The target is a bulb-type lectin domain-containing protein from Parachlamydia sp., and the sequence used here may be just one domain of it. Its binding site combines a loop running into a strand with the neighbouring strands and loops.

Target sequence: MKKLAALMVLFVCAFTPLTHMNALIPRAVIDQTTGNGAAAWNFFDGTEFVIQASILKNGVWGTTTTISESLNTSMDPRVAINSNGNVAVIWQGNDPITGLTLLYGTTYNQSLATWASPAAITTTSENVLQDSYLVSISSADEVLVTYSATQILTSVNSIRAIFCPSYGTWAAPIALSP

Starting minibinder, 76 residues: MTDDEPEIDVDALDAALRAHGFTPRITGVRAYSSNIEFNVEIDRPDRSADPEDILRALQILFDVGQRQRLAAALRR

Here is the predicted structure of the unmutated complex.
Amino acid sequence: MKKLAALMVLFVCAFTPLTHMNALIPRAVIDQTTGNGAAAWNFFDGTEFVIQASILKNGVWGTTTTISESLNTSMDPRVAINSNGNVAVIWQGNDPITGLTLLYGTTYNQSLATWASPAAITTTSENVLQDSYLVSISSADEVLVTYSATQILTSVNSIRAIFCPSYGTWAAPIALSP
Amino acid sequence: MTDDEPEIDVDALDAALRAHGFTPRITGVRAYSSNIEFNVEIDRPDRSADPEDILRALQILFDVGQRQRLAAALRR
């Protein structure tokens, strides 16, 4: 069977999307008190993986927005929402020069209905452990990110945190363990 | 006692998505405070899931999850 032979050869390369598709893996959260929610997911735009997101407000999902930058191989988002409808999204990407795993972040301002420009919130001084990061956002719109990373200069693994006291102001990472 | 019991029946969520034509894999559901958090693979049997499919599936999950939490609260 030409289809079966081509599928076996091309299944690794070309025909996998035709018969067995990779699932989209959204992360989503809803605040049941307000009905506000947010979702983010990996999306292949035809050229690269990006992070897309949508905001749930008044029972309606808004326009899907690409919230990540080009050329970072952005994947595996984490989402948090607070009682004001403000959202924080964190994801991993690769630094294009070093290949190190960095964390990136953005916030959604409910009042302005806008996403901040995404920013790298870690640097190439450390390599972030994949799947190690969590995000939360307080009712005062304070964002806390926790993660594990290996310091490049010392090879020491540590648990680390990043605090953002207001929209768009990421503090430098700090160690929570020695 | 509603505080000690799981508020979210993951098998019911899975069944609801399958009834709407998805082939899901639910890897995490956390209900705490006023929030429900989902981590789920969304797929379809005959094509790639697209962003509209994601949002439809998430709406089903939110509706079922909210009903389950309400039902659990009312048992007390």

The binder's third strand pairs backbone to backbone with the target between Leu24 and Gln32, while its second helix lies over target side chains including Trp41, Leu56 and Trp61. All structures and binding effects described here are computed estimates that only experiments could confirm. Each mutant is compared with the reference, the best design up to that point, and every replacement is in the binder.

The first mutant is D43M/I54N. Asp43, on the pairing strand, rests against target Ala23, and Ile54, on the helix, sits against target Leu24, Pro26 and Trp41. This pair underperforms the starting design in silico and yields no reliable model of the complex. Putting a polar amide into a hydrophobic cluster is a plausible cause, although the effect of Met43 cannot be separated from it.

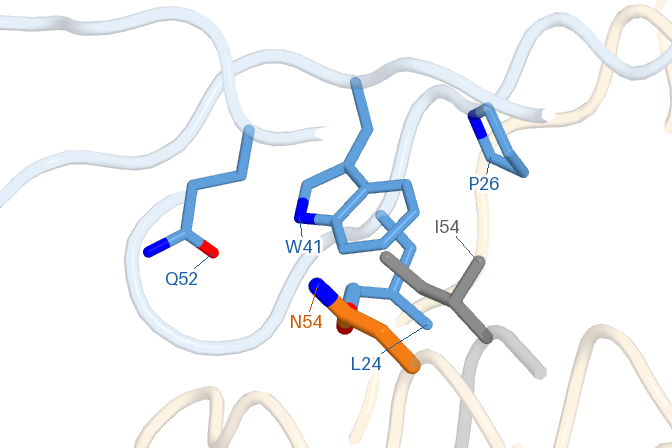
The I54N replacement near target Leu24, Pro26, Trp41 and Gln52, with the old side chain gray, the new one orange and target residues blue, as in all the close-ups. Throughout, dashed lines are the polar contacts of just the one model drawn; only those that persist from model to model count as bonds in the text.

Next, I54V alone shortens the side chain that meets target Leu24, Pro26 and Trp41. It outperforms the starting design in silico and becomes the reference. Valine keeps all of those partners, and binder Ser48 now reaches target Asn22. A smaller side chain that is still hydrophobic may let the helix and the loop before it settle more comfortably.

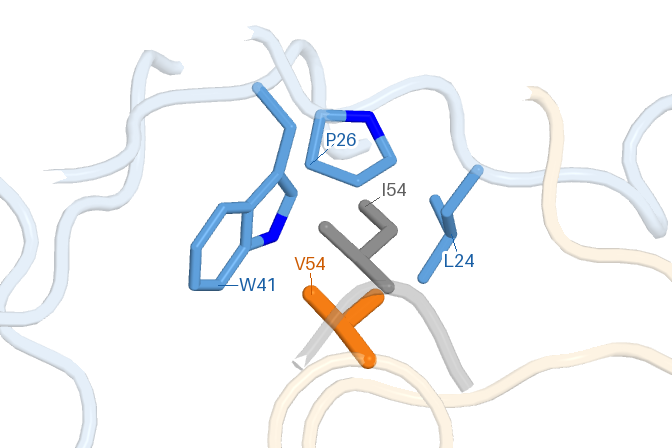
Position 54 in I54V, with target Leu24, Pro26 and Trp41.

D50Y/Q59F introduces aromatic rings in place of Asp50, a loop residue that only grazes target Leu24, and Gln59, a helix residue that lies against target Trp61 and hydrogen bonds to the backbone of Gly59 and Trp61. In silico, the mutant underperforms by a wide margin. Tyr50 remains peripheral, Phe59 makes only glancing contact, and binder Leu58 loses its backbone hydrogen bond to Trp61. Phenylalanine cannot reproduce glutamine's hydrogen bonds, which makes it the likelier culprit.

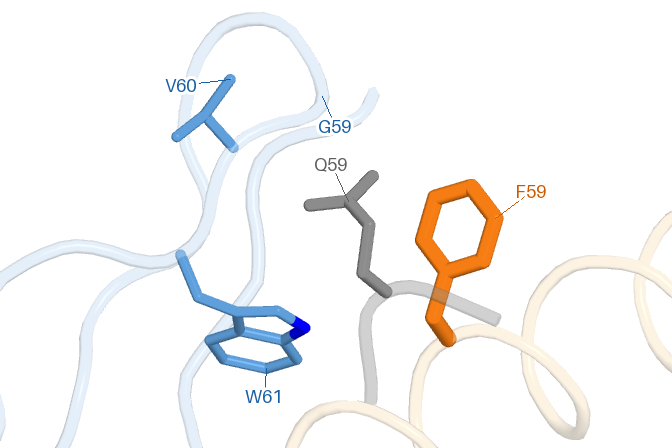
Q59F beside target Gly59, Val60 and Trp61.

A49Q enlarges a loop alanine that touches target Leu24 and shares a backbone hydrogen bond with target Asn22. It underperforms severely in silico, and no dependable binding arrangement emerges. The loop may need a very small side chain here to bring its backbone close to the target.

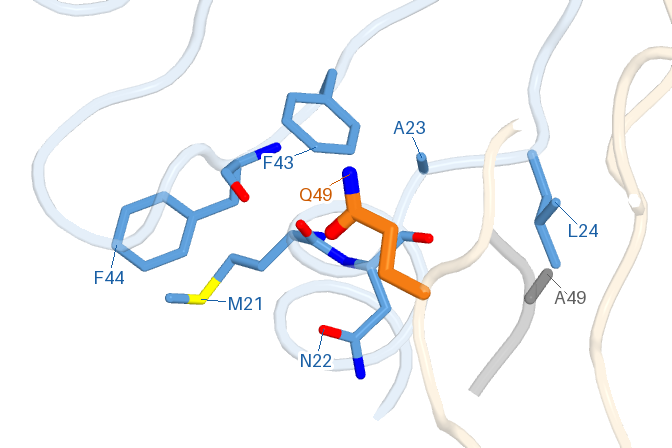
A49Q among target Met21, Asn22, Ala23, Leu24, Phe43 and Phe44.

In N39D/V54I, strand residue Asn39, which brushes target Pro26 and Arg27, becomes acidic, and Val54, against target Leu24, Pro26 and Trp41, returns to isoleucine. The mutant runs about level with the reference in silico and is not kept. Asp39 forms a salt bridge with Arg27 and Ile54 has the same partners as valine, but binder Ala49 loses its hold on Asn22 and Leu24. The salt bridge may be offsetting the cost of isoleucine.

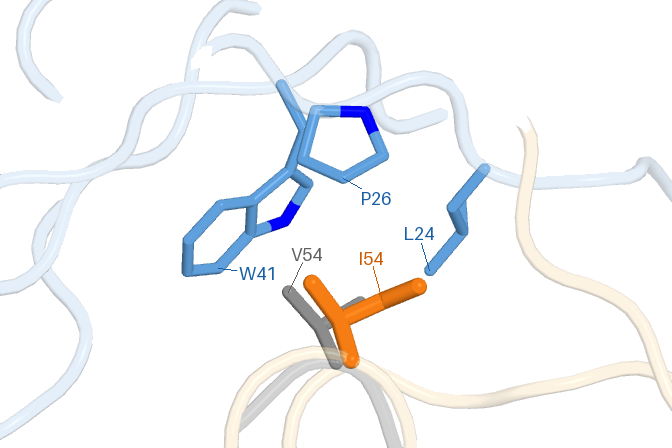
V54I with target Leu24, Pro26 and Trp41, the old binder laid onto the new pose.

N39D/A49S makes the same replacement beside target Arg27 and adds a hydroxyl to Ala49, the contact for target Asn22 and Leu24. This combination underperforms in silico. The salt bridge forms again, but the binder shifts: Ser49 leaves its old partners for target Phe43, and binder Leu58 and Gln59 lose their hydrogen bonds to the target's Gly59–Trp61 loop. Taken with A49Q, this suggests that position 49 has little tolerance for anything larger or more polar than alanine.

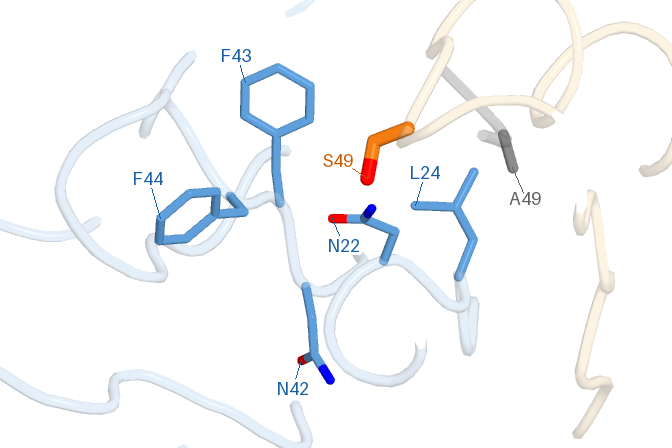
A49S with target Asn22, Leu24, Asn42, Phe43 and Phe44, the old binder laid onto the new pose.

Q59I replaces only the glutamine that hydrogen bonds to the backbone of target Gly59 and Trp61. The mutant heavily underperforms the reference in silico, with no trustworthy pose. Exposed backbone groups are best met by a polar partner, and isoleucine offers only hydrocarbon, so those hydrogen bonds are probably what matters here.

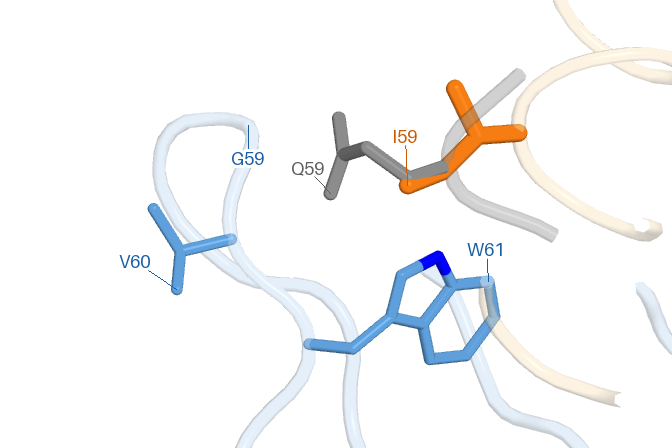
Q59I next to target Gly59, Val60 and Trp61.

R47L alters a loop arginine that has no lasting contact with the target. In silico it underperforms drastically, and the complex cannot be modelled with confidence. Interface contacts do not explain this, though the arginine might help shape the loop that carries Ala49.

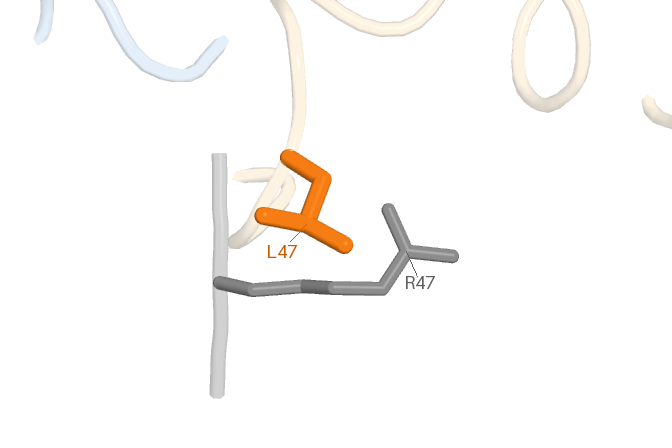
R47L laid onto the earlier design's pose, with no target residue near enough to draw.

L70R changes a helix leucine that likewise has no persistent target partner. This mutant outperforms the reference in silico and takes its place. Arg70 also stays clear of the target, while binder Phe62 gains contact with target Ile30 and binder Asn35 loses a hydrogen bond to the backbone of target Ile81. The benefit seems indirect, and the contacts give no clear reason for it.

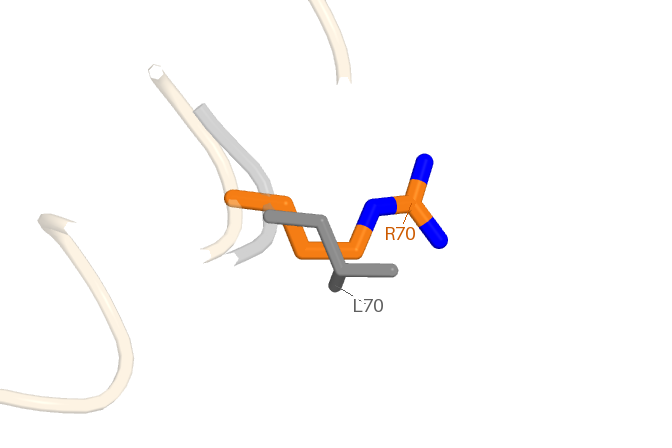
L70R on the binder helix, with no target residue close enough to be shown.

R69D reverses the charge of the adjacent helix residue, which leans on target Gln32. The result underperforms in silico. Asp69 hardly reaches Gln32, and the contact between binder Phe62 and target Ile30 disappears. Arginine's length probably helps this end of the helix engage the target, although charge could also contribute.

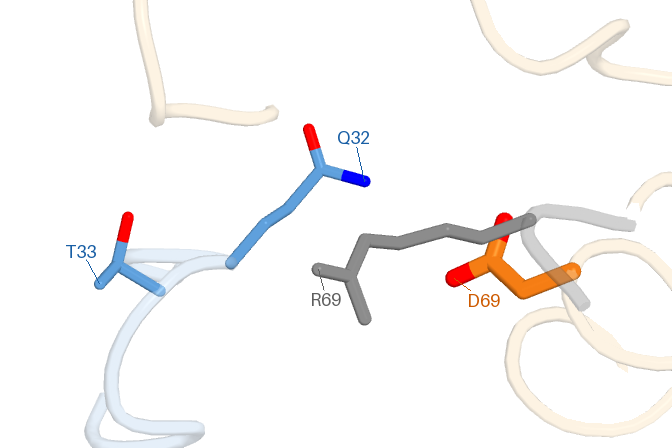
R69D near target Gln32 and Thr33.

N35I/F62Y changes strand residue Asn35, which touches target Val29, and helix residue Phe62, which contacts target Ile30, Leu56 and Gly59. Together they outperform the reference in silico, and both are carried forward. Ile35 covers Val29 and also Asp31, while Tyr62 keeps Leu56 and Gly59 but not Ile30. Isoleucine's branched side chain suits a strand, and tyrosine preserves the ring while adding a polar tip, so either could be responsible.

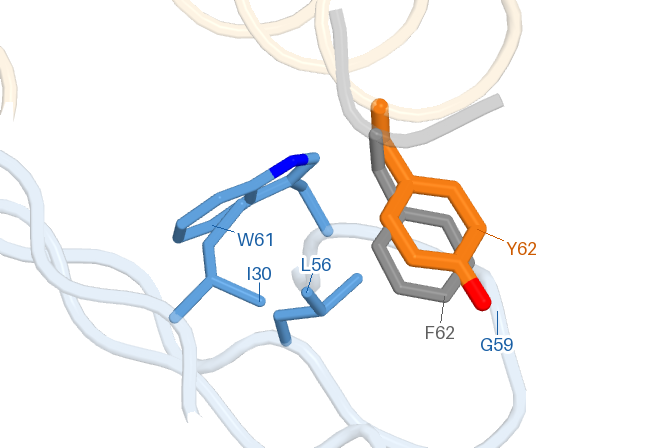
F62Y among target Ile30, Leu56, Gly59 and Trp61.

D50E/L58V lengthens Asp50, at the fringe of target Leu24, and shortens Leu58, which touches target Pro26 and Trp61 and makes a backbone hydrogen bond to the latter. In silico there is little difference, so the reference stands. Glu50 is still marginal, and Val58 gives up Pro26 but retains its interactions with Trp61. Binder Ile35 and Tyr62 pick up contacts, including target Ile81 and Ile30 respectively, which may compensate.

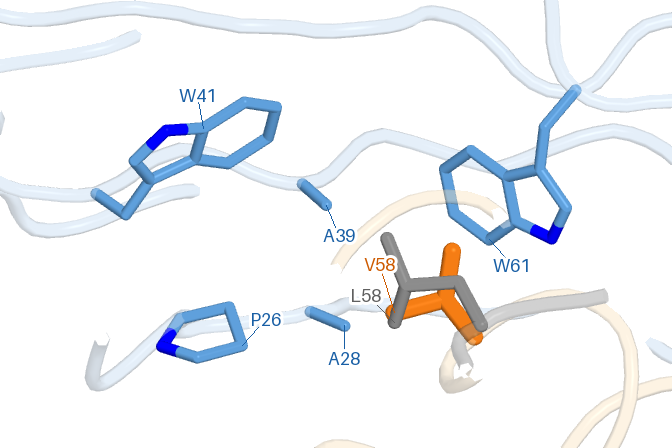
L58V with target Pro26, Ala28, Ala39, Trp41 and Trp61.

I42L/L58M exchanges hydrophobic residues on either side of target Pro26. Strand residue Ile42 touches that proline and pairs with the backbone of target Leu24, while Leu58 spans Pro26 and Trp61. The mutant roughly ties with the reference in silico and is set aside. Leu42 keeps the backbone pairing but loses Pro26, whereas Met58 keeps leucine's contacts and extends to target Ala39. Aliphatic side chains of modest size appear to be tolerated at both positions.

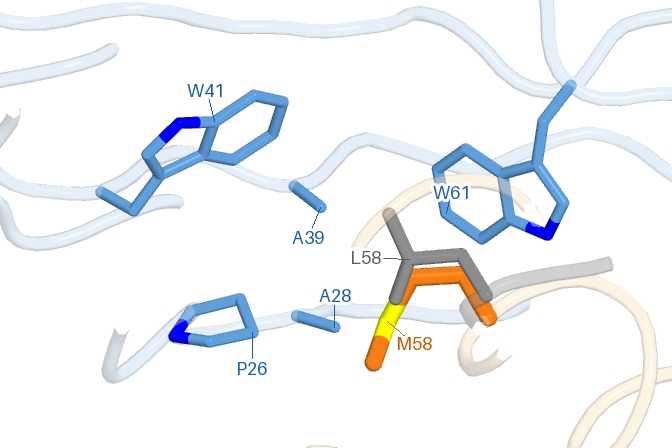
L58M amid target Pro26, Ala28, Ala39, Trp41 and Trp61.

S34V/E37K acts on Ser34, a loop residue that hydrogen bonds to target Asp31 and pairs with the backbone of Gln32, and on Glu37, a strand residue that touches target Val29 and forms a salt bridge with Arg27. This mutant underperforms sharply in silico. The backbone pairing and the Val29 contact survive, but the hydrogen bond to Asp31 and the salt bridge are gone. Lys37 also brings positive charge near Arg27, and any of these effects could account for the drop.

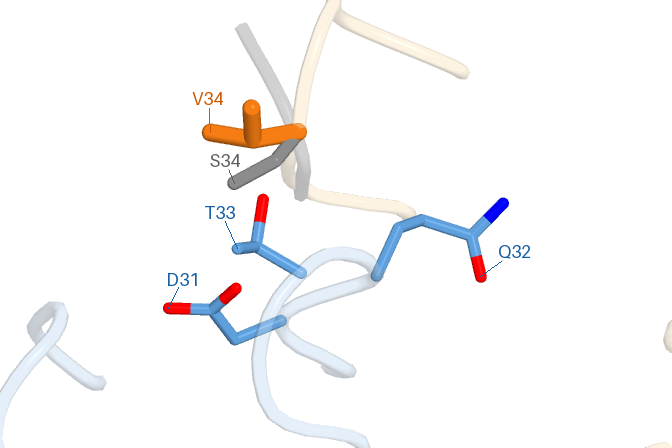
S34V beside target Asp31, Gln32 and Thr33.

L58W puts a bulky ring system in place of the leucine between target Pro26 and Trp61. It underperforms in silico, and the gap is large. Trp58 reaches target Ala28, Ala39 and Trp41 as well as Trp61, yet binder Val54 loses Pro26, Ala49 loses its backbone bond to Asn22, and Glu41 loses Ala23. The ring probably acts as a wedge, gaining local contacts while disturbing the fit farther along.

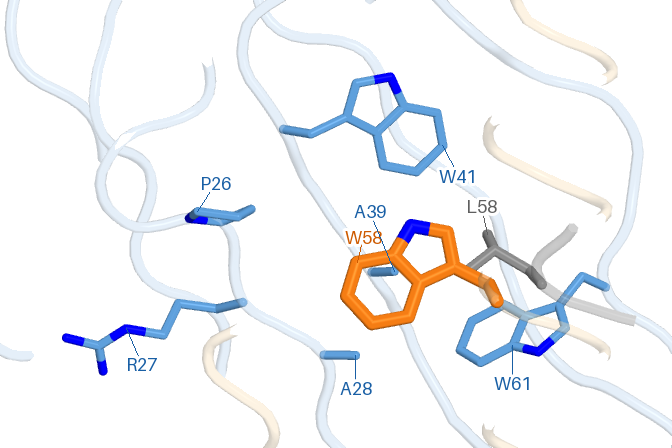
L58W surrounded by target Pro26, Arg27, Ala28, Ala39, Trp41 and Trp61.

F38A/Q59Y trims Phe38, a strand residue that covers target Ala28 and Ile30, and replaces Gln59, the hydrogen-bonding partner of the target's Gly59–Trp61 loop. The pair greatly underperforms in silico. Ala38 keeps only its backbone bond to Ala28, and Tyr59 lies against Trp61 without glutamine's hydrogen bonds. The binder moves, taking Ile42 and Val54 off target Pro26. Losing Gln59 fits the earlier results, and removing the Phe38 ring may add a cavity.

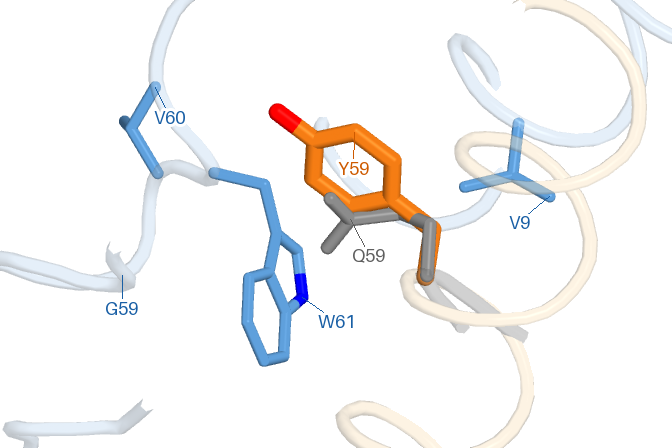
Q59Y with target Val9, Gly59, Val60 and Trp61, the old binder laid onto the new pose.

S34T adds a methyl group to the serine that bonds with target Asp31 and Gln32. Performance in silico is essentially unchanged, and serine stays. Thr34 preserves those hydrogen bonds and also touches target Thr33. Since threonine is shaped much like valine, branching seems an unlikely explanation for the S34V/E37K result, which leaves the missing hydroxyl, the charge reversal or both.

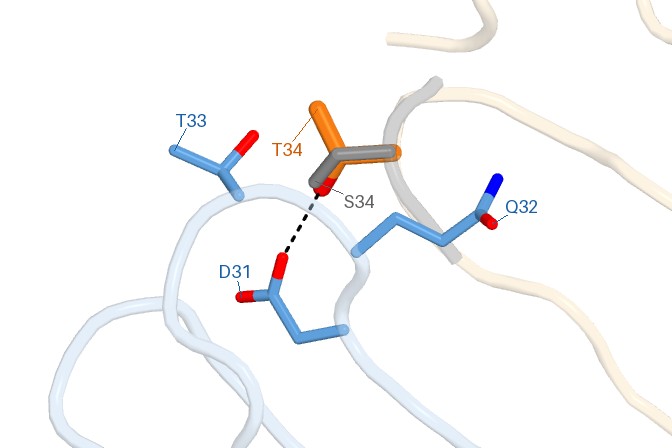
S34T alongside target Asp31, Gln32 and Thr33.

T23I/D50T changes Thr23, on the binder's first strand and without a regular target contact, and Asp50, which skims target Leu24. The mutant outperforms the reference in silico and replaces it. Ile23 stays off the interface and Thr50 remains at its edge, while binder Tyr62 gains target Ile30 and Gly35, and Leu58 loses Pro26. Neither new side chain explains the gain directly, so an effect on the binder's own structure is possible.

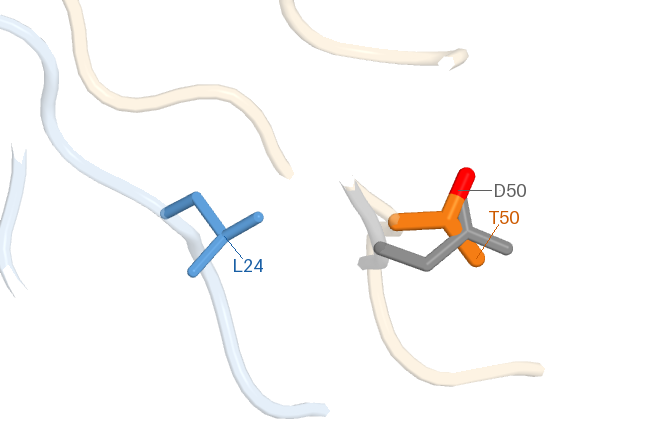
D50T near target Leu24.

That last mutant is the best design overall, carrying T23I/N35I/D50T/I54V/F62Y/L70R. It outperforms the starting design by a large margin in silico, and its interface is predicted with confidence.

Final sequence: MTDDEPEIDVDALDAALRAHGFIPRITGVRAYSSIIEFNVEIDRPDRSATPEDVLRALQILYDVGQRQRRAAALRR

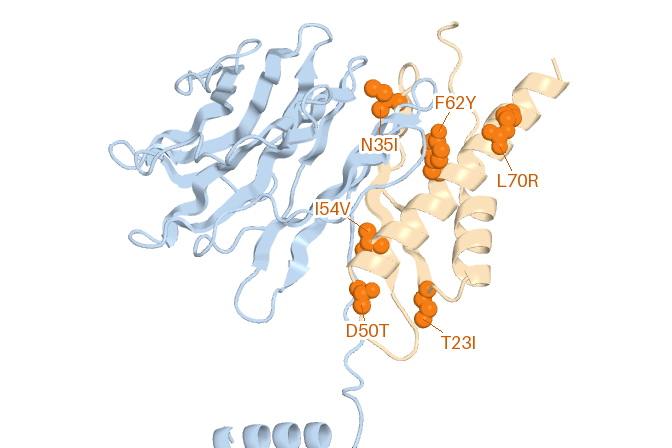
The whole final complex, with the target pale blue, the binder pale orange and the side chains that differ from the start as orange spheres.

For this target, the predictions favor a binder that pairs its backbone along the Asn22–Gln32 stretch, here through binder positions 34, 36, 38, 40, 42 and 49. Along that edge they favor serine or threonine at 34 for target Asp31, retaining the acid at 37 near Arg27 and the ring at 38 over Ala28 and Ile30, and alanine at 49. The evidence for 37 and 38 comes only from combined replacements, as does that for Ile35, Tyr62, Ile23 and Thr50.

On the helix, the predictions favor a compact hydrophobic residue at 54, with valine ahead of isoleucine, and a moderate aliphatic one at 58. They also favor glutamine at 59 to hydrogen bond with the target loop's backbone, an aromatic ring at 62 over target Leu56, and arginine at 69 against Gln32. Away from the interface, arginine does better than leucine at both 47 and 70, for reasons that remain unclear. Predicted binding suffers with tryptophan at 58, hydrophobic or aromatic substitutes for Gln59, growth at 49 and aspartate at 69, so these are the changes to avoid.